# Fitting a minibinder to a bacterial helix-turn-helix regulator

The site on this bacterial helix-turn-helix transcriptional regulator mixes greasy side chains with lysines and arginines, spread over helices, strands and loops. A binder has to cover the nonpolar surface without burying charges that have no partner. Here a 64-residue minibinder faces that problem, one or two changes at a time. All structures and binding outcomes are predictions from modeled interfaces, not measurements.

Target sequence: MNSLDIGSKIKKLRQSKKLTLQAVAKEIGFSPALISQIENNNVSPPIATLSRIAKFFDVKIGYFFTEDEEECGFEIVHANQRKSVSKVFTPLGASTGYSYESLSYRKQNKKMEPFFLTVTDKANEETAYSHSGEKFLFVTKGAVELILDDKSIPLSEGDSIYFDSSIKHRLRPKNGKEVNLLTIITR

Starting binder: SDDELTDEQAIGLEKYMIDILRNNKLTEEEFLQLVAEYMDKNGMLIIHFFEYLKAFEKYYRKYQ

A model of the two together, with the target as the first chain:
């Protein structure tokens, strides 16, 4: 475990912005002693604490876990090396009918988040998404219905759509069959 | 911004992870799957999951 890197990364960020422990502690809502303990790797911060630190310094939380070899300008992910969640439903049930495979999960400071998306007939109409940024979809296999606010937009294999992701949206397979899409998400 | 986890979401996520790791014998893949499902049910985005992935792996190793 590389916990030493988290504390020194926090200290370097604070010092690069020429901030005291007291200034950071005040803005984040912790004591200067706690921030010092975290910076010196004497205390491992919970996710909520680390998230607040990341937000204050305007970095993504992944920054604190970056290894030097992960700072190169490209990443190759072969089809059998994808990092997946919900690709296969368990007996406890994947709750959304969406399965995401990350097509880039080691490269840092990305402006685009590329995923291979699988949507099944278990996709729940009550599962609608809205978030800041933009989204691009390209149907690689099958046919899908994009519900974009009040609009139902059919997309066939080879079709694409680019939209503001703040618009409420969800996907539903058009013929009850699994559909595959390339999706790129920005923030 | 509204694309970050709230304090309530982050606290709940940590409690959930520790609970399932303490009460179950899970592979890393099973653990990450359960975390992703929890996040989705609680209004957290897939981009948050992958952004926090290395933190989740740290929790797995700590509480395994």
């Amino acid at each position: 475990m590389n916990s030493l890197d988290i504390g020194s990364k926090i200290k370097k960020l604070r010092q690069s912005k020429k901030l005291t422990l007291q200034a950071v502690a005040k803005e984040i809502g912790f004591s200067p002693a706690l921030i010092s303990q975290i910076e010196n790797n004497n205390v491992s911060p919970p996710i909520a604490t680390l998230s607040r630190i990341a937000k204050f310094f305007d970095v993504k939380i992944g920054y604190f876990f970056t290894e030097d070899e992960e700072e190169c300008g490209f990443e190759i992910v072969h089809a059998n090396q994808r990092k997946s969640v919900s690709k296969v439903f368990t007996p406890l049930g994947a709750s959304t009918g969406y399965s995401y495979e990350s097509l880039s999960y080691r490269k840092q400071n990305k402006k685009m988040e590329p995923f291979f998306l699988t949507v099944t007939d278990k996709a729940n109409e009550e599962t609608a998404y809205s978030h800041s940024g933009e989204k691009f979809l390209f149907v690689t296999k099958g046919a899908v219905e994009l519900i974009l606010d009040d609009k139902s937009i059919p997309l066939s294999e080879g079709d694409s759509i680019y939209f503001d992701s703040s618009i409420k949206h969800r996907l539903r397979p058009k013929n009850g069959k699994e559909v595959n899409l390339l999706t790129i998400i920005t923030r | 911004s509204d694309d970050e986890l709230t304090d309530e979401q982050a606290i709940g996520l940590e409690k959930y992870m520790i609970d399932i790791l303490r009460n179950n014998k899970l592979t890393e893949e099973e653990f990450l799957q359960l975390v992703a499902e929890y996040m989705d049910k609680n209004g957290m985005l897939i981009i948050h999951f992958f952004e926090y992935l290395k933190a989740f792996e740290k929790y797995y190793r700590k509480y395994q």

## Trial 1: Glu37Arg and Glu57Ile

With Glu37Arg and Glu57Ile together, computed binding falls sharply, and the binder has no reliable pose. Binder Glu37, in helix 2, only grazes the target loop around Thr90, and Glu57, in helix 3, only grazes target Lys83. Such light contacts do not explain the drop. The starting design remains the current lead.

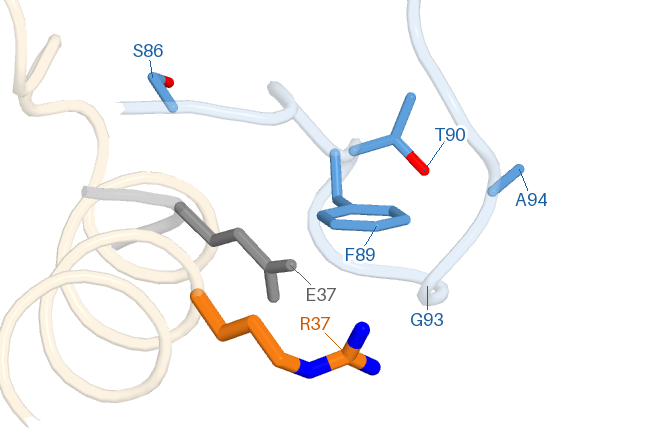
Glu37Arg near target Phe89 and Thr90, with the old side chain gray, the new one orange and target residues blue. Throughout, dashed lines are the polar contacts of just the one model drawn; only those that persist from model to model count as bonds in the text.

## Trial 2: Asp40Leu

Asp40Leu has a positive predicted effect and becomes the current lead. The helix 2 aspartate rested on target Thr96 and hydrogen-bonded to target Tyr129, whereas leucine sits against target Val88. Binder Glu37 and Lys41 also reach target Phe89. A nonpolar side chain probably suits this greasy loop better than a charge that is costly to strip of water.

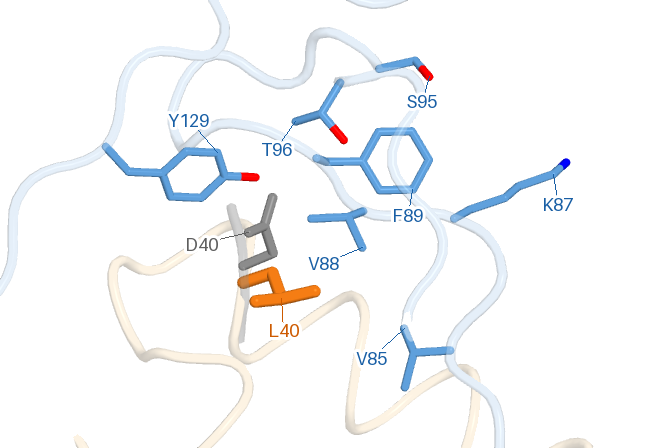
Asp40Leu with target Val88, Phe89, Thr96 and Tyr129.

## Trial 3: Phe56Ile

Phe56Ile leaves computed binding about level and is not kept. The helix 3 ring touched target Ile47, and isoleucine makes no lasting contact. Binder Ala55 now meets that target residue, which may compensate.

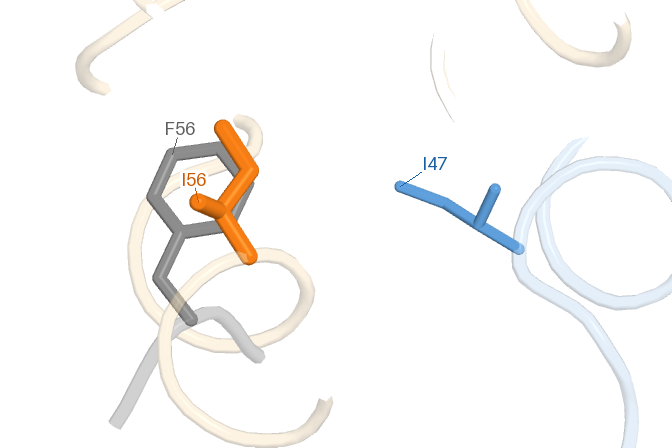
Phe56Ile beside target Ile47.

## Trial 4: Tyr52Val

Computed binding goes far down with Tyr52Val, so the current lead stands. This helix 3 tyrosine lies against target Ile47 and Ile61 and hydrogen-bonds to target Ser51. The variant cannot be placed with confidence, but valine has no hydroxyl and is probably too short to cover both isoleucines.

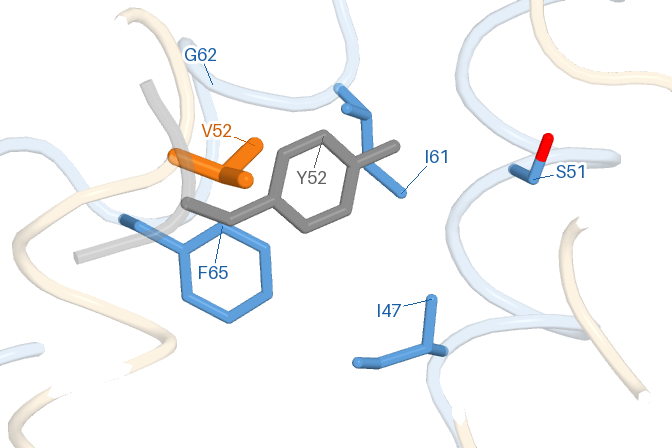
Tyr52Val with target Ile47, Ser51 and Ile61.

## Trial 5: Ile47Val

The predicted effect of the binder's Ile47Val is negative, and the change is dropped. Both side chains, early in helix 3, touch target Glu113, Phe115, Ile185 and Arg187. With one carbon fewer, valine may fill this space less snugly. Contacts also lapse elsewhere, including the salt bridge from binder Glu4 to target Lys60.

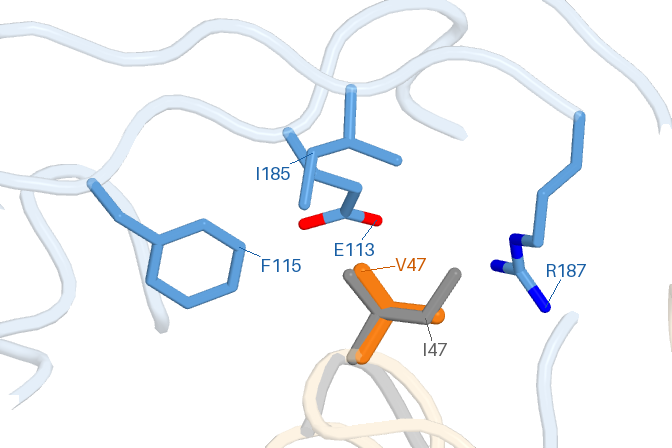
Binder Ile47Val with target Glu113, Phe115, Ile185 and Arg187.

## Trial 6: Leu40Asp and Ile47Glu

Pairing Leu40Asp with Ile47Glu lowers computed binding, and neither is kept. The restored aspartate trades target Val88 for a salt bridge with target Lys87. Binder Glu47 stays against target Glu113 and Arg187 but loses Phe115 and Ile185. Both changes give up nonpolar contact, and the first undoes an earlier gain, so the cost of Glu47 alone is unclear.

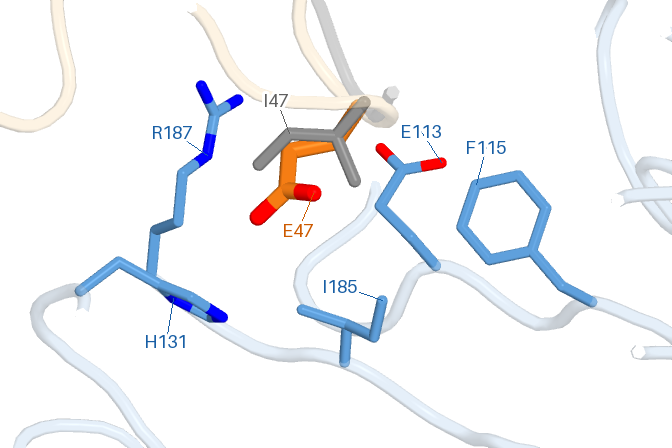
Binder Ile47Glu with target Glu113, Phe115, Ile185 and Arg187.

## Trial 7: Ser1Asn and Phe49Arg

Ser1Asn with Phe49Arg has a strongly negative predicted effect, and the pair is discarded. No dependable pose emerges. Binder Ser1, at the chain's tip, had no stable contact, while Phe49 in helix 3 leaned on target Val85. Putting a charge against that valine is the likelier culprit, though it is not tested alone.

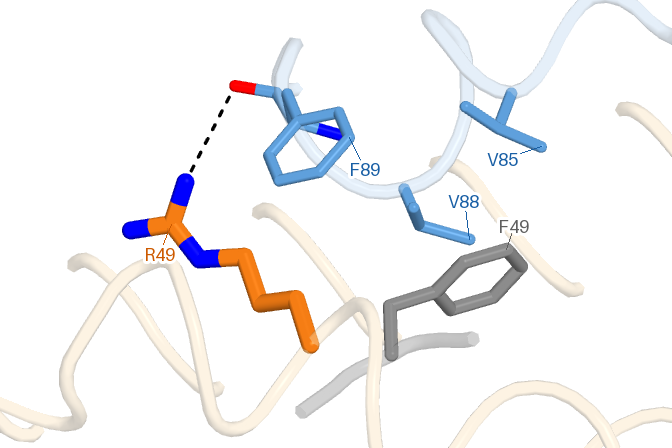
Phe49Arg with target Val85, Val88 and Phe89.

## Trial 8: Leu45Ile and His48Asp

Leu45Ile and His48Asp send computed binding steeply down, leaving the current lead in place. Binder Leu45, in the loop before helix 3, touches target His131, and binder His48 hydrogen-bonds to target Arg187. Aspartate might seem a natural partner for arginine, but the variant's placement is too uncertain to show what either new residue does.

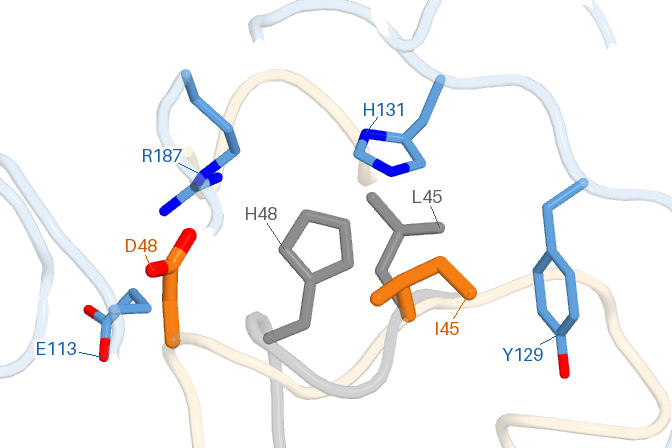
Leu45Ile and His48Asp, laid onto the earlier design's pose, with target His131 and Arg187.

## Trial 9: Lys58Tyr

Computed binding goes up with Lys58Tyr, which joins the current lead. Late in helix 3, lysine touched target Phe65; tyrosine reaches both Phe65 and Leu4 on the target. A broad ring plausibly covers this nonpolar pair better. The pose also shifts, bringing binder Ala10 onto target Ile47 and moving Glu4's salt bridge from target Lys60 to Arg187, so the gain may not be wholly local.

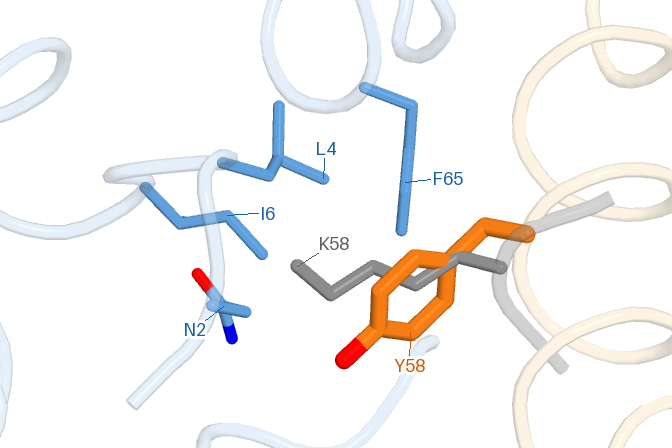
Lys58Tyr with target Leu4 and Phe65.

## Trial 10: Glu51Asn

Glu51Asn has a negative predicted effect and is set aside. From helix 3, the glutamate forms salt bridges with target Lys60 and Arg187. Neutral asparagine makes neither and merely brushes the target, suggesting that this basic spot favors a negative charge.

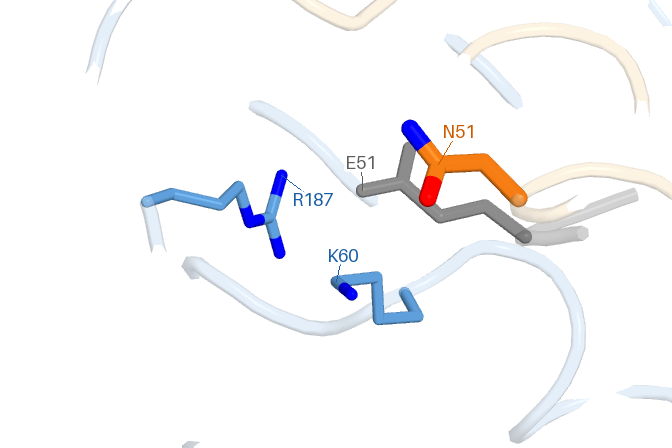
Glu51Asn with target Lys60 and Arg187.

## Trial 11: Glu14Asp

Glu14Asp makes little difference to computed binding, so glutamate stays. In helix 1, either acid sits against target Pro46 and Ile47 and hydrogen-bonds to the latter's backbone. Aspartate adds a bond to the backbone of target Ala48, while other contacts come and go. Both lengths appear to serve.

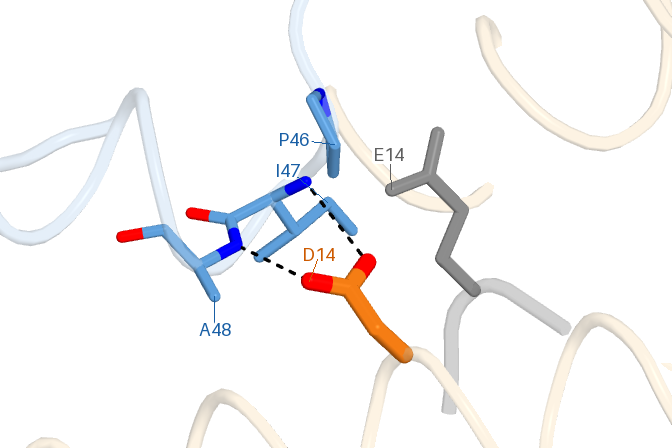
Glu14Asp with target Pro46, Ile47 and Ala48.

## Trial 12: Glu37Met and Tyr52Ile

The predicted effect of Glu37Met plus Tyr52Ile is heavily negative, and both are dropped. Binder Glu37 only skimmed target Leu92, and methionine finds no lasting partner. Binder Ile52 loses the tyrosine's contact with target Ile61, and Glu51's salt bridge to target Lys60 disappears. This echoes Tyr52Val, although methionine may share the responsibility.

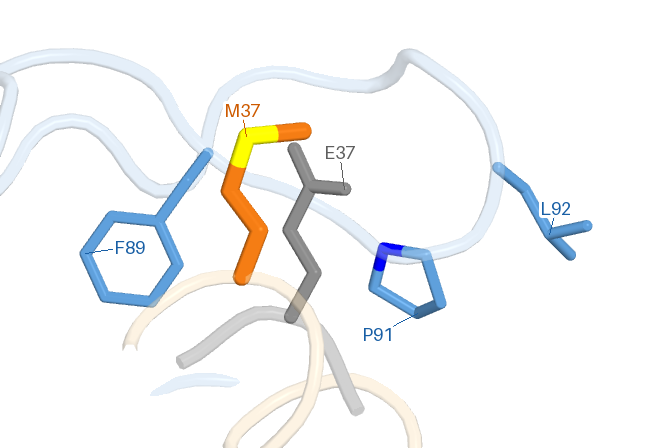
Glu37Met near target Phe89, Pro91 and Leu92.

## Trial 13: Glu37Asp and Ile47Asp

Computed binding plunges with Glu37Asp and Ile47Asp, so the current lead holds. Binder Asp37 has no persistent contact. Binder Asp47 gains a salt bridge to target Arg187 but leaves target Glu113, and binder Phe49 comes off target Val85. The changes are not separated, but every replacement tried for binder Ile47 fits the idea that its nonpolar bulk matters.

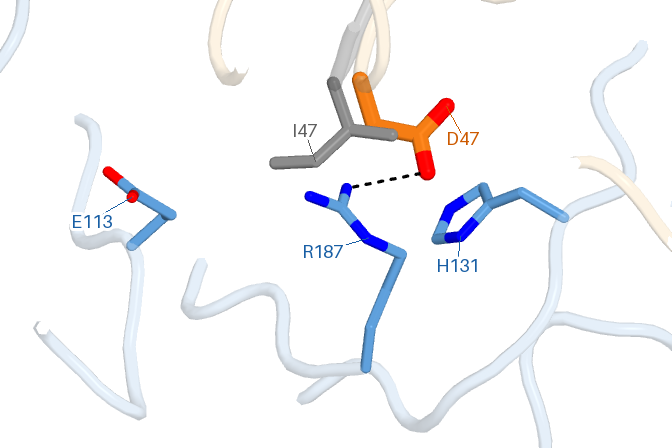
Binder Ile47Asp with target Glu113, His131 and Arg187.

## Trial 14: Glu14Met

Glu14Met has a large negative predicted effect and is not adopted. The variant finds no convincing pose. Methionine is greasy, like neighboring target Pro46 and Ile47, but cannot match a carboxylate's hydrogen bond to the backbone there. Since aspartate keeps that bond and is tolerated, the acidic group probably helps anchor helix 1.

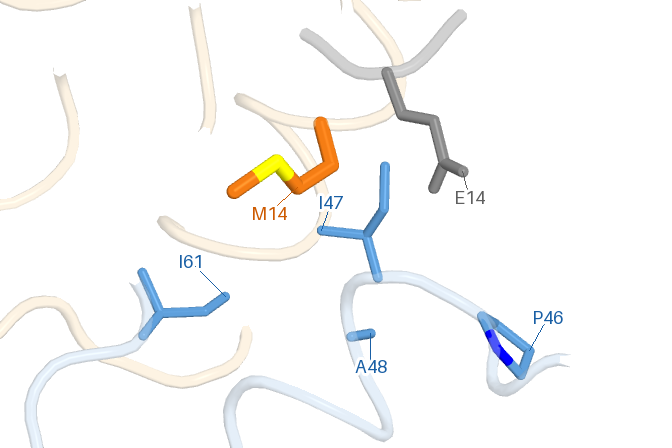
Glu14Met with target Pro46, Ile47 and Ala48.

## Trial 15: Glu51Asp and Lys54Leu

Together, Glu51Asp and Lys54Leu raise computed binding, and both enter the current lead. Binder Asp51 keeps the salt bridge to target Arg187 but only touches target Lys60, and it sits near the like charge of target Glu113. One helical turn along, Lys54 made only glancing contacts, whereas leucine nestles against target Gly62, Phe65, Thr66, Tyr105 and Arg106. That fuller packing is a plausible source of the gain, but neither change is tested alone.

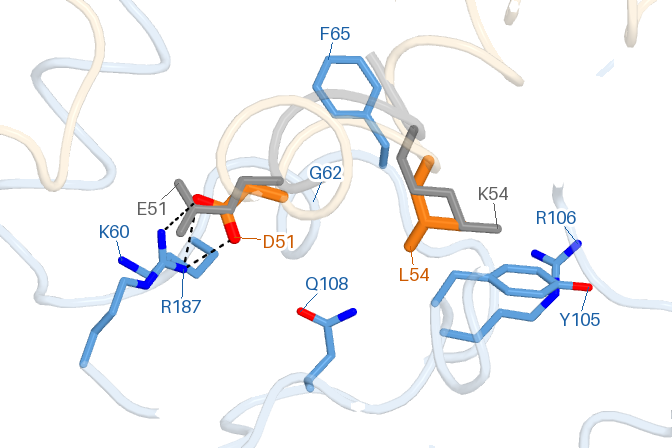
Glu51Asp and Lys54Leu with target Lys60, Phe65, Tyr105, Arg106 and Arg187.

## Trial 16: Glu37Phe and Tyr59Asn

Glu37Phe with Tyr59Asn drives computed binding far down, and neither is retained. Binder Glu37 was touching target Val88, and Tyr59, late in helix 3, covered target Ile47. The new pose is unreliable, so crowding from the added ring cannot be told apart from loss of the old one.

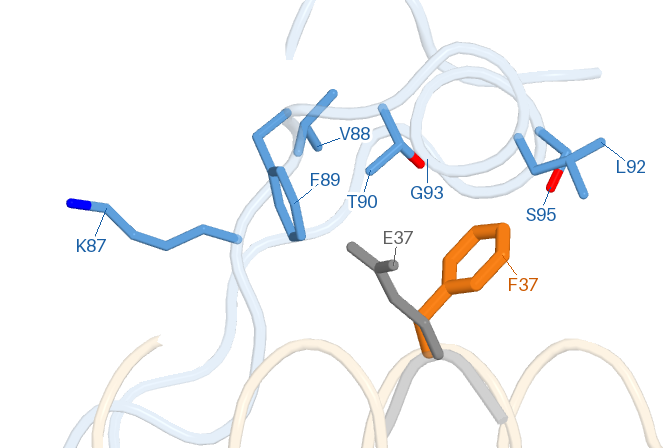
Glu37Phe with target Val88, Phe89 and Leu92.

## Trial 17: Asp3Asn

The predicted effect of Asp3Asn is essentially neutral, and aspartate stays. In the binder's opening loop, asparagine gives up salt bridges to target Lys60 and Arg187, still touches the arginine and hydrogen-bonds to target Ser132. Perhaps other binder acids nearby make this charge dispensable.

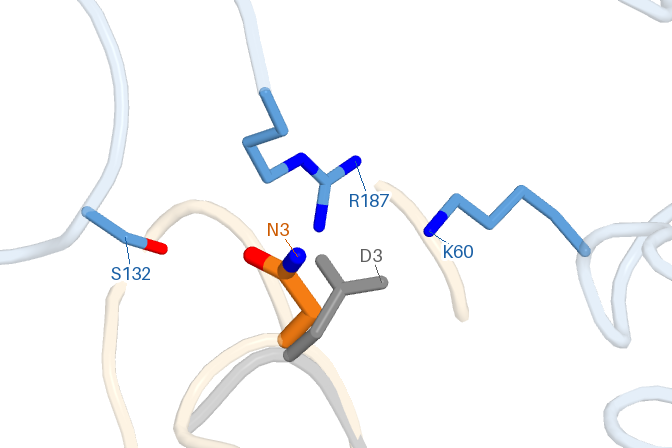
Asp3Asn with target Lys60, Ser132 and Arg187.

## Trial 18: Ala10Met and Lys41Glu

Computed binding goes down with Ala10Met and Lys41Glu, and the pair is not kept. Binder position 10, in helix 1, still touches target Ile47 and Ala48, and position 41, in helix 2, still touches target Pro91. Binder Asp3 loses its salt bridge to target Arg187, but that was tolerated in the previous trial, so the contacts offer no clear explanation.

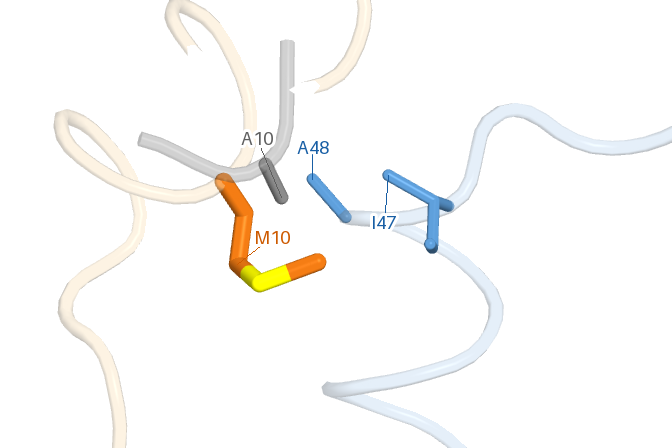
Ala10Met with target Ile47 and Ala48.

## What this target wants

The best design comes from trial 15 and carries Asp40Leu, Glu51Asp, Lys54Leu and Lys58Tyr. Its computed binding is far above the start's, with a confidently modeled interface.

Final binder: SDDELTDEQAIGLEKYMIDILRNNKLTEEEFLQLVAEYMLKNGMLIIHFFDYLLAFEYYYRKYQ

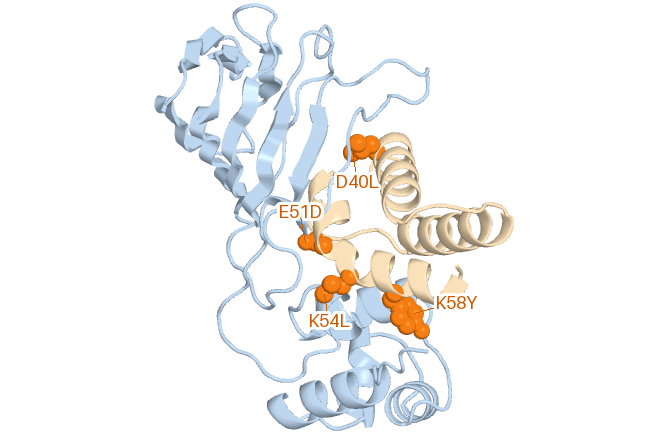
The final complex, target pale blue and binder pale orange, with side chains that differ from the start as orange spheres.

The predictions favor a largely nonpolar face on binder helix 3: a full-sized isoleucine at position 47 against target Ile185 and Arg187, Tyr52 across target Ile47 and Ile61, and Tyr58 over target Leu4 and Phe65. In helix 2, they favor Leu40 against target Val88. Binder Leu54, Phe49 and Tyr59 also seem useful, though that evidence comes from paired changes.

They also favor acids at two binder positions: 14, against the backbone of target Ile47, and 51, beside target Lys60 and Arg187. Binder positions 3 and 56 tolerate the conservative swaps tried.

The modeled results argue against shrinking binder Ile47 or Tyr52, putting charge on the nonpolar face, or removing either key acid. Every variant replacing binder Glu37 also fares much worse, but always alongside another change, so its own role remains open.